Editing a minibinder against a Mucilaginibacter zinc-ribbon protein

The target, a zinc-ribbon domain-containing protein from Mucilaginibacter: METVTPGNANYIITHYMGLLTEPEMIALKHHRHSLKLREMPDSEIRTKIYLRNQWLTDEPEILAQLEEGYVKFILNCAERILKEQPNEVFFNWCPKCGKLARTPQAKQCRFCGYDWHEQATSDSTLR

The starting design, an 88-residue minibinder: NLYRRLDLLEQKLAKKKDKIIDIFEEANEGGGESEETLIDIILFIFRKLQRKFYRQFFLSILLNGDEDEEEEEEEEEEEEEEEEDEDQ

Predicted starting complex, target first:
């Protein structure tokens, strides 16, 4: 069962960003900087600088990845990564409450407080 | 890990770059420089700032290594304290 949820996709984007393709990374940065620009007064100079720094893109093929929205975009990225490179991703589930830990390296769940430092003998075929 | 630390660096750079854009736009409200000239000046400053931050970032990785923190729960507070320490 390889169903990807928005939470699992966000985890992958956050901690396995290196597995994104270049077009996916450019789209991600474009989305993030676009959100920041919405909070700012309009400025033609700022927009031109963002384009020149590649914080934004106007490439239609890259922008097409975002046509169905950010959540769909990260779901698509996560599905591709899990299909093509499944052994590169470690989902660090809390053994007690079953929620996804904040990071792949965490030894304590921030939701329920369970501590598994003893269990972290690195049965990690993950690396 | 390295990618998360790099992403945090880029976020700090973006904030500083936006402040620089605001400062130069405000200084140029009297129409002293053309739009293209202003953009070129700002980008020149951005390149210098970016090189400084990346050099410091790269040196930090070489000097400190990356073995001692598998749990990165303190990054939020360090970011704030780092800004305060630059007061000296």
């Amino acid at each position: 069962m390889e169903t990807v949820t928005p939470g699992n996709a966000n985890y992958i984007i956050t901690h396995y960003m290196g597995l994104l393709t270049e077009p996916e990374m450019i789209a991600l940065k474009h989305h993030r900087h676009s959100l920041k620009l919405r909070e700012m007064p309009d400025s033609e100079i700022r927009t031109k600088i963002y384009l020149r720094n590649q914080w934004l893109t106007d490439e239609p093929e890259i922008l097409a990845q975002l046509e169905e929205g950010y959540v769909k975009f990260i779901l698509n990225c996560a599905e591709r990564i899990l299909k093509e490179q499944p052994n590169e991703v470690f989902f660090n589930w809390c053994p007690k409450c079953g929620k996804l830990a904040r990071t792949p390296q965490a030894k304590q769940c921030r939701f329920c407080g369970y501590d598994w430092h003893e269990q972290a003998t690195s049965d990690s075929t993950l690396r | 890990n390295l990618y998360r630390r790099l992403d945090l660096l880029e976020q700090k750079l973006a904030k500083k770059k936006d402040k620089i854009i605001d400062i130069f736009e405000e200084a140029n409200e009297g129409g002293g420089e053309s739009e293209e000239t202003l953009i070129d000046i700002i980008l020149f400053i951005f390149r210098k700032l970016q090189r400084k931050f990346y050099r410091q970032f790269f040196l930090s990785i070489l000097l400190n290594g990356d073995e001692d923190e598998e749990e990165e729960e303190e990054e939020e507070e360090e970011e704030e304290e780092e800004e305060e320490d630059e007061d000296q």

The site is largely helical. The binder's first two helices meet the target's basic Arg32, Lys36, Arg46, Lys48 and Arg52, along with its hydrophobic or aromatic Ile45, Ile49, Tyr50 and Trp55. A glutamate-rich third helix reaches the target loop around Arg102.

All structures and binding effects described here come from prediction rather than measurement. Each candidate edits a binder residue in the template, the best design so far, and an edit carries forward only where stated.

Problem: Is predicted binding impaired by lysine in place of Leu43?

Solution: Yes, impaired. This second-helix leucine rests against target Arg52, and with lysine the binder has no reliable placement. A positive charge beside arginine is probably unwelcome.

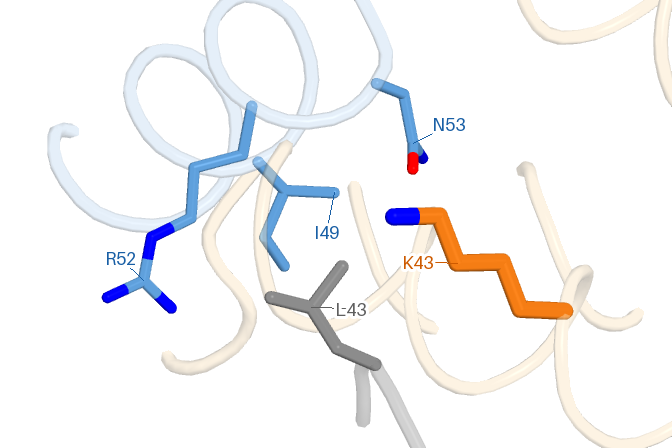
Lysine (orange) in place of Leu43 (gray), overlaid on the template's pose, with target Ile49, Arg52 and Asn53 (blue). In every panel, a dashed line is a polar contact in that particular model; the discussion ignores those that don't recur across predictions.

Problem: Good or bad for predicted binding: proline in place of Asp18?

Solution: Very bad. Asp18, in the first helix, forms salt bridges with target Lys36 and Arg46, touches Met40 and hydrogen-bonds to Tyr50. The proline version finds no dependable fit, plausibly because it removes the charge and strains the helix.

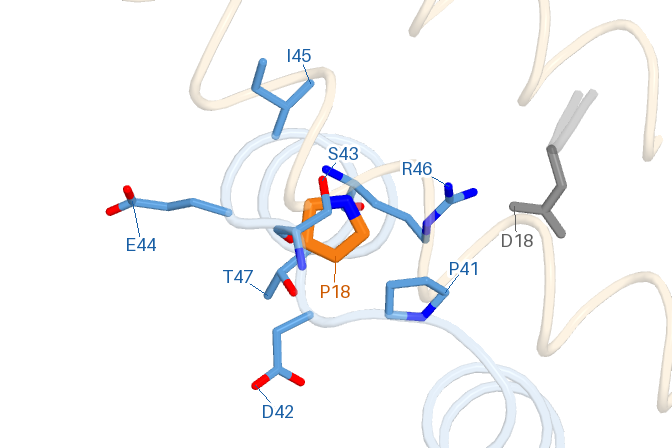
Proline in place of Asp18, overlaid on the template's pose, with target Pro41 through Thr47.

Problem: Is leucine in place of Glu35 predicted to be a gain-of-affinity substitution?

Solution: No, it sharply reduces predicted affinity. This second-helix glutamate touches target Ile45 and pairs with Lys48, though it lies near the target's acidic Glu44. Leucine leaves the docking uncertain, suggesting that the salt bridge outweighs any repulsion.

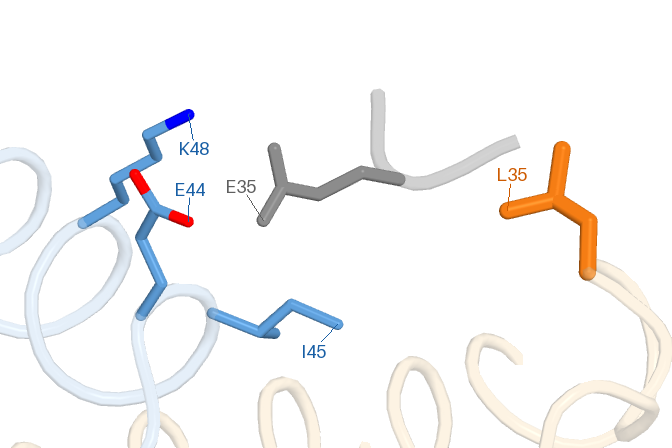
Leucine in place of Glu35, overlaid on the template's pose, with target Glu44, Ile45 and Lys48.

Problem: Is modelled binding impaired by methionine in place of Leu43?

Solution: Not at all; it's greatly enhanced. Methionine keeps leucine's contact with target Arg52 and also reaches Asn53, while the binder shifts position. A flexible chain without lysine's charge seems to suit this spot. This candidate becomes the template.

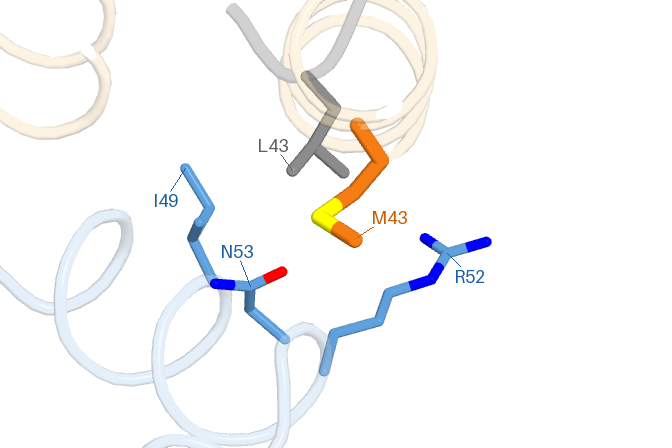
Methionine in place of Leu43, with target Ile49, Arg52 and Asn53.

Problem: Good or bad for expected binding: tyrosine in place of Lys15?

Solution: Very bad. This first-helix lysine has no lasting contact with the target, yet tyrosine leaves the binder without a convincing placement. The contacts do not explain the loss.

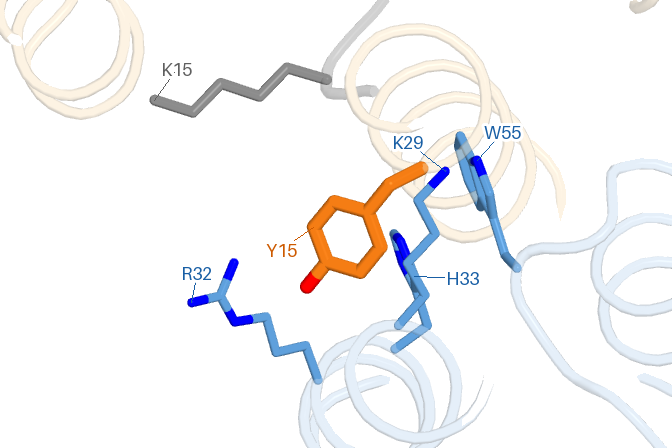
Tyrosine in place of Lys15, overlaid on the template's pose, with target Lys29, Arg32, His33 and Trp55.

Problem: Does tyrosine in place of Ile21 bring a predicted gain of affinity?

Solution: No, predicted affinity falls steeply. Ile21, in the first helix, nestles among target Arg46, Ile49 and Tyr50. No trustworthy arrangement emerges with tyrosine, whose ring may be too large for the space.

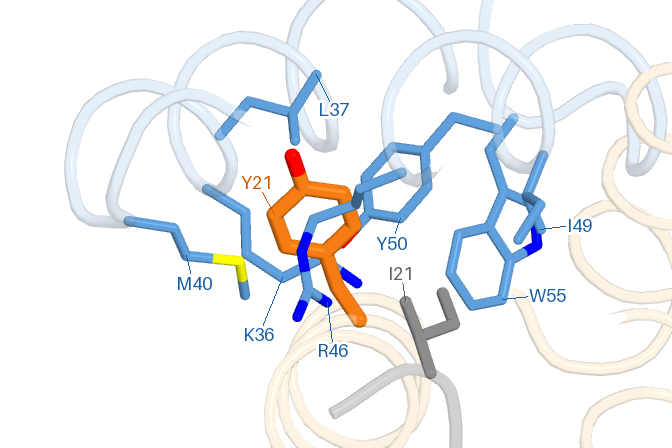
Tyrosine in place of Ile21, overlaid on the template's pose, with target residues including Arg46, Ile49 and Tyr50.

Problem: Is computed binding impaired by aspartate in place of Glu78?

Solution: No, it's preserved. Neither side chain steadily engages the target from this third-helix position, and the charge is the same. The template keeps glutamate.

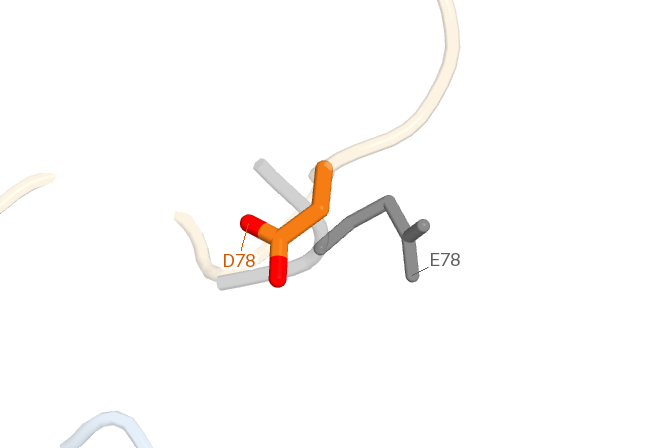
Aspartate in place of Glu78, with the template overlaid on the new pose and no target residue close enough to draw.

Problem: Good or bad for predicted binding: arginine in place of Glu75?

Solution: Neither good nor bad. The edit reverses a charge in the third helix, but neither residue has a steady partner on the target, which may be why it matters little.

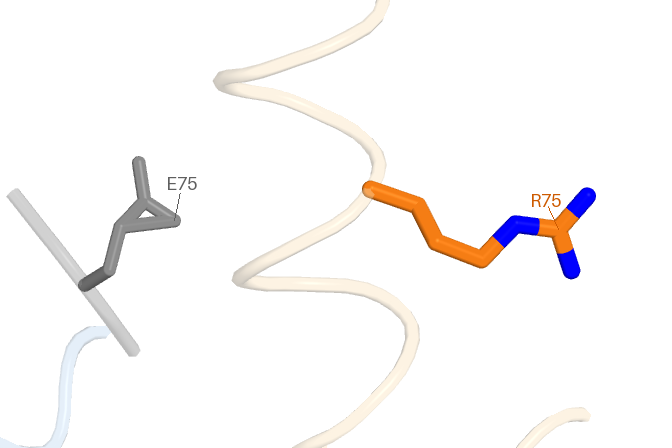
Arginine in place of Glu75, with the template overlaid on the new pose and no target residue nearby.

Problem: Is lysine in place of Glu35 expected to be a gain-of-affinity substitution?

Solution: No, expected affinity drops sharply. Glutamate lies against target Ile45 and Lys48, forming a salt bridge with the latter, whereas lysine yields no reliable complex. Lysine could in principle attract target Glu44, but like leucine it cannot pair with Lys48, the likely cause of both losses.

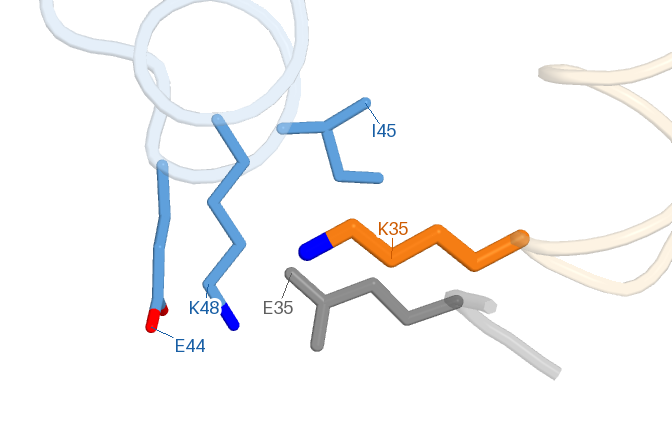
Lysine in place of Glu35, overlaid on the template's pose, with target Glu44, Ile45 and Lys48.

Problem: Is predicted binding impaired by glutamate in place of Leu6?

Solution: Not at all; it's enhanced. Neither residue holds a steady target contact from this first-helix position, so direct contacts offer no explanation. Longer-range attraction to the basic site is one possibility. This candidate becomes the template, carrying Glu6 and Met43.

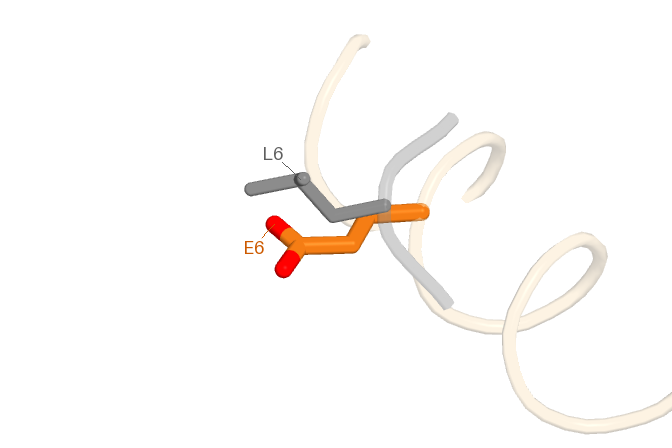
Glutamate in place of Leu6, with no target residue close enough to draw.

Problem: Good or bad for modelled binding: serine in place of Ala14?

Solution: Bad. This first-helix alanine sits against target Trp55. Serine keeps that contact and adds a hydrogen bond to target Lys36, but the bond may not repay the cost of taking a hydroxyl out of water.

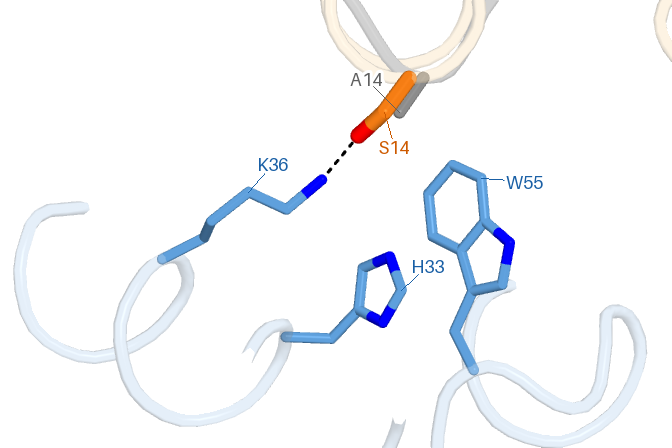
Serine in place of Ala14, with target His33, Lys36 and Trp55.

Problem: Does methionine in place of Glu81 bring a computed gain of affinity?

Solution: No, computed affinity is about the same. Glu81, in the third helix, forms a salt bridge with target Arg102, while methionine makes no lasting contact. That bridge appears dispensable.

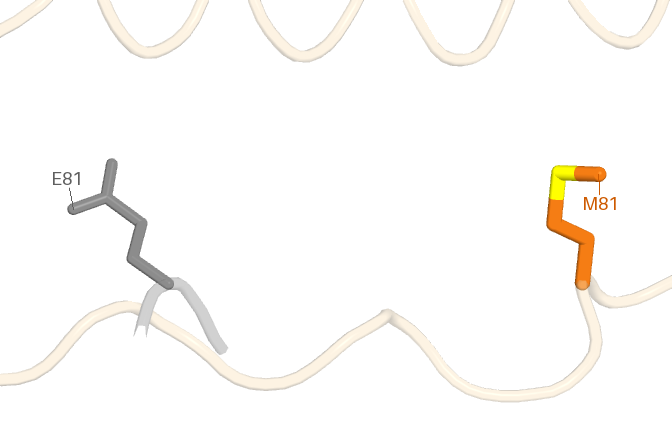
Methionine in place of Glu81, with the template overlaid on the new pose and no target residue close enough to draw.

Problem: Is predicted binding impaired by tyrosine in place of Phe46?

Solution: Yes, severely. This second-helix ring presses against target Ile49 and Asn53, and with tyrosine the binder's placement becomes doubtful. Only a hydroxyl is added, so the spot may lack room or a suitable partner for it.

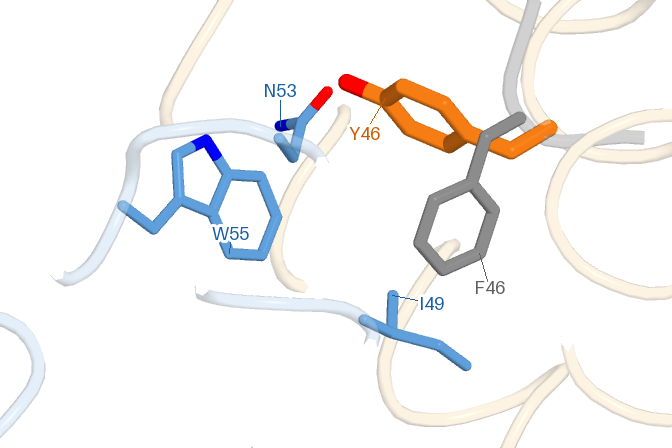
Tyrosine in place of Phe46, with target Ile49, Asn53 and Trp55.

Problem: Good or bad for expected binding: aspartate in place of Glu82?

Solution: Neither. This third-helix glutamate lies along target Arg110 and pairs with its charge. The shorter aspartate loses that contact, again suggesting that a single bridge from this helix contributes little.

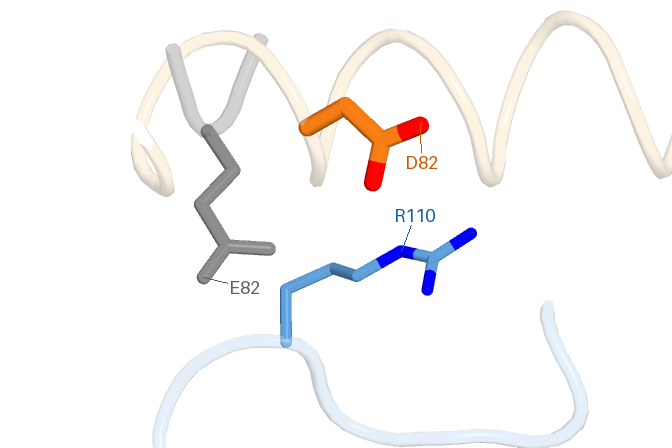
Aspartate in place of Glu82, with target Arg110 and the template overlaid on the new pose.

Problem: Is arginine in place of Leu59 predicted to be a gain-of-affinity substitution?

Solution: No, predicted affinity is essentially unchanged. Neither residue steadily touches the target from this part of the second helix, which probably explains why a charge is tolerated.

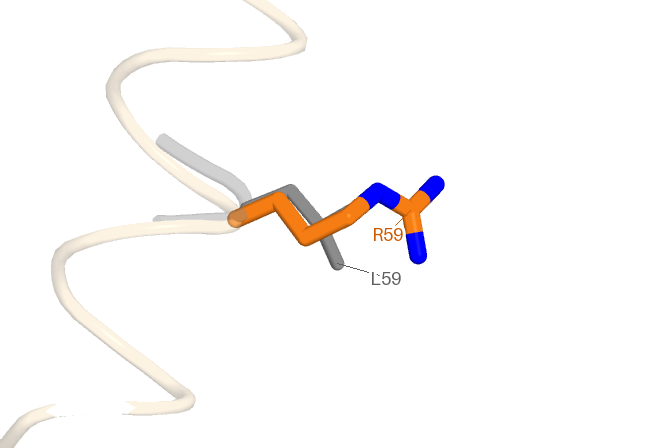
Arginine in place of Leu59, with no target residue nearby.

Problem: Is modelled binding impaired by lysine in place of Phe44?

Solution: No, it's preserved. Neither side chain engages the target consistently from this second-helix position. Elsewhere, binder Glu76 gains packing and a salt bridge with target Arg102, to no clear benefit.

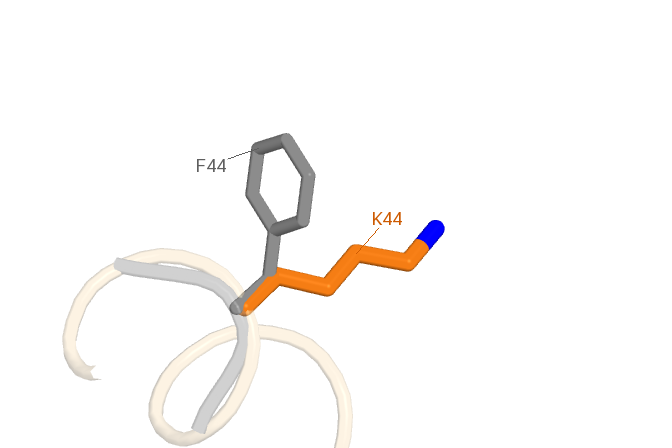
Lysine in place of Phe44, with no target residue close enough to draw.

Problem: Good or bad for predicted binding: glutamate in place of Asp18?

Solution: Very bad. Glutamate keeps the bridges to target Lys36 and Arg46 and the hydrogen bond to Tyr50, and adds packing against Tyr50 and Trp55. But the binder shifts: its Asn1 loses a hydrogen bond to the backbone of target His15, and its Asp7 parts from target Met17 and Arg32. Taken with the proline result, this suggests that the position needs aspartate's length as well as its charge.

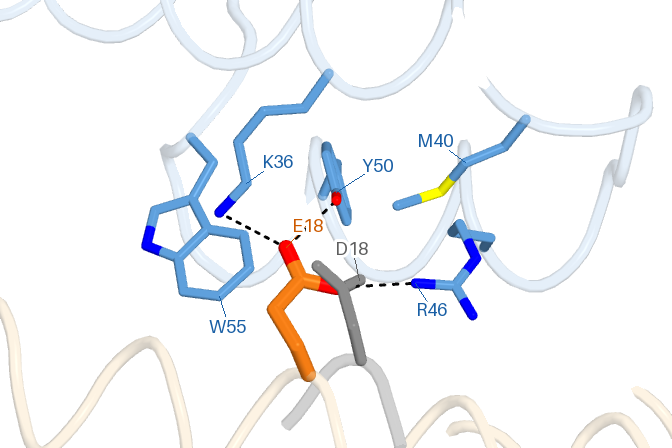
Glutamate in place of Asp18, with target Lys36, Met40, Arg46, Tyr50 and Trp55.

The best design overall has glutamate in place of Leu6 and methionine in place of Leu43. It is predicted to bind far better than the starting design, through a confidently modelled interface.

Its sequence: NLYRREDLLEQKLAKKKDKIIDIFEEANEGGGESEETLIDIIMFIFRKLQRKFYRQFFLSILLNGDEDEEEEEEEEEEEEEEEEDEDQ

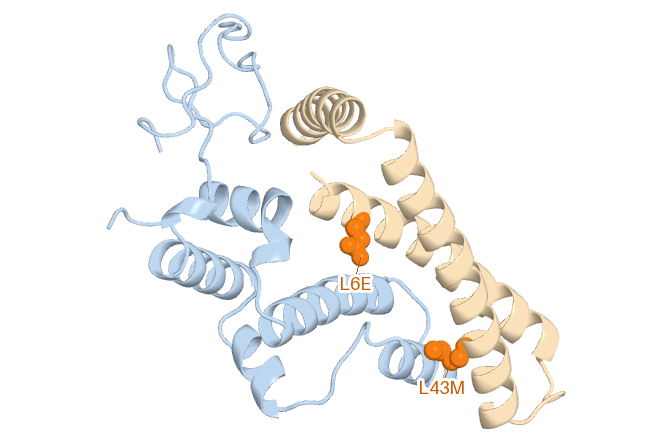
The final complex, with the target pale blue, the binder pale orange and binder Glu6 and Met43 as orange spheres.

The predictions favor an interface carried by the binder's first two helices, with acids facing the target's bases. Binder position 18 prefers a short aspartate for target Lys36, Arg46 and Tyr50, and position 35 prefers glutamate for target Lys48. Glutamate also helps at position 6, without a steady contact.

They also favor nonpolar side chains of the right size: binder Ala14 on target Trp55, binder Ile21 and Phe46 around target Ile49, and binder Met43 against target Arg52 and Asn53. The single edits tried in the third helix and at positions 44 and 59 make little difference. By these predictions, the binder should avoid serine at 14, tyrosine at 15, 21 or 46, proline or glutamate at 18, loss of the acid at 35, and lysine at 43.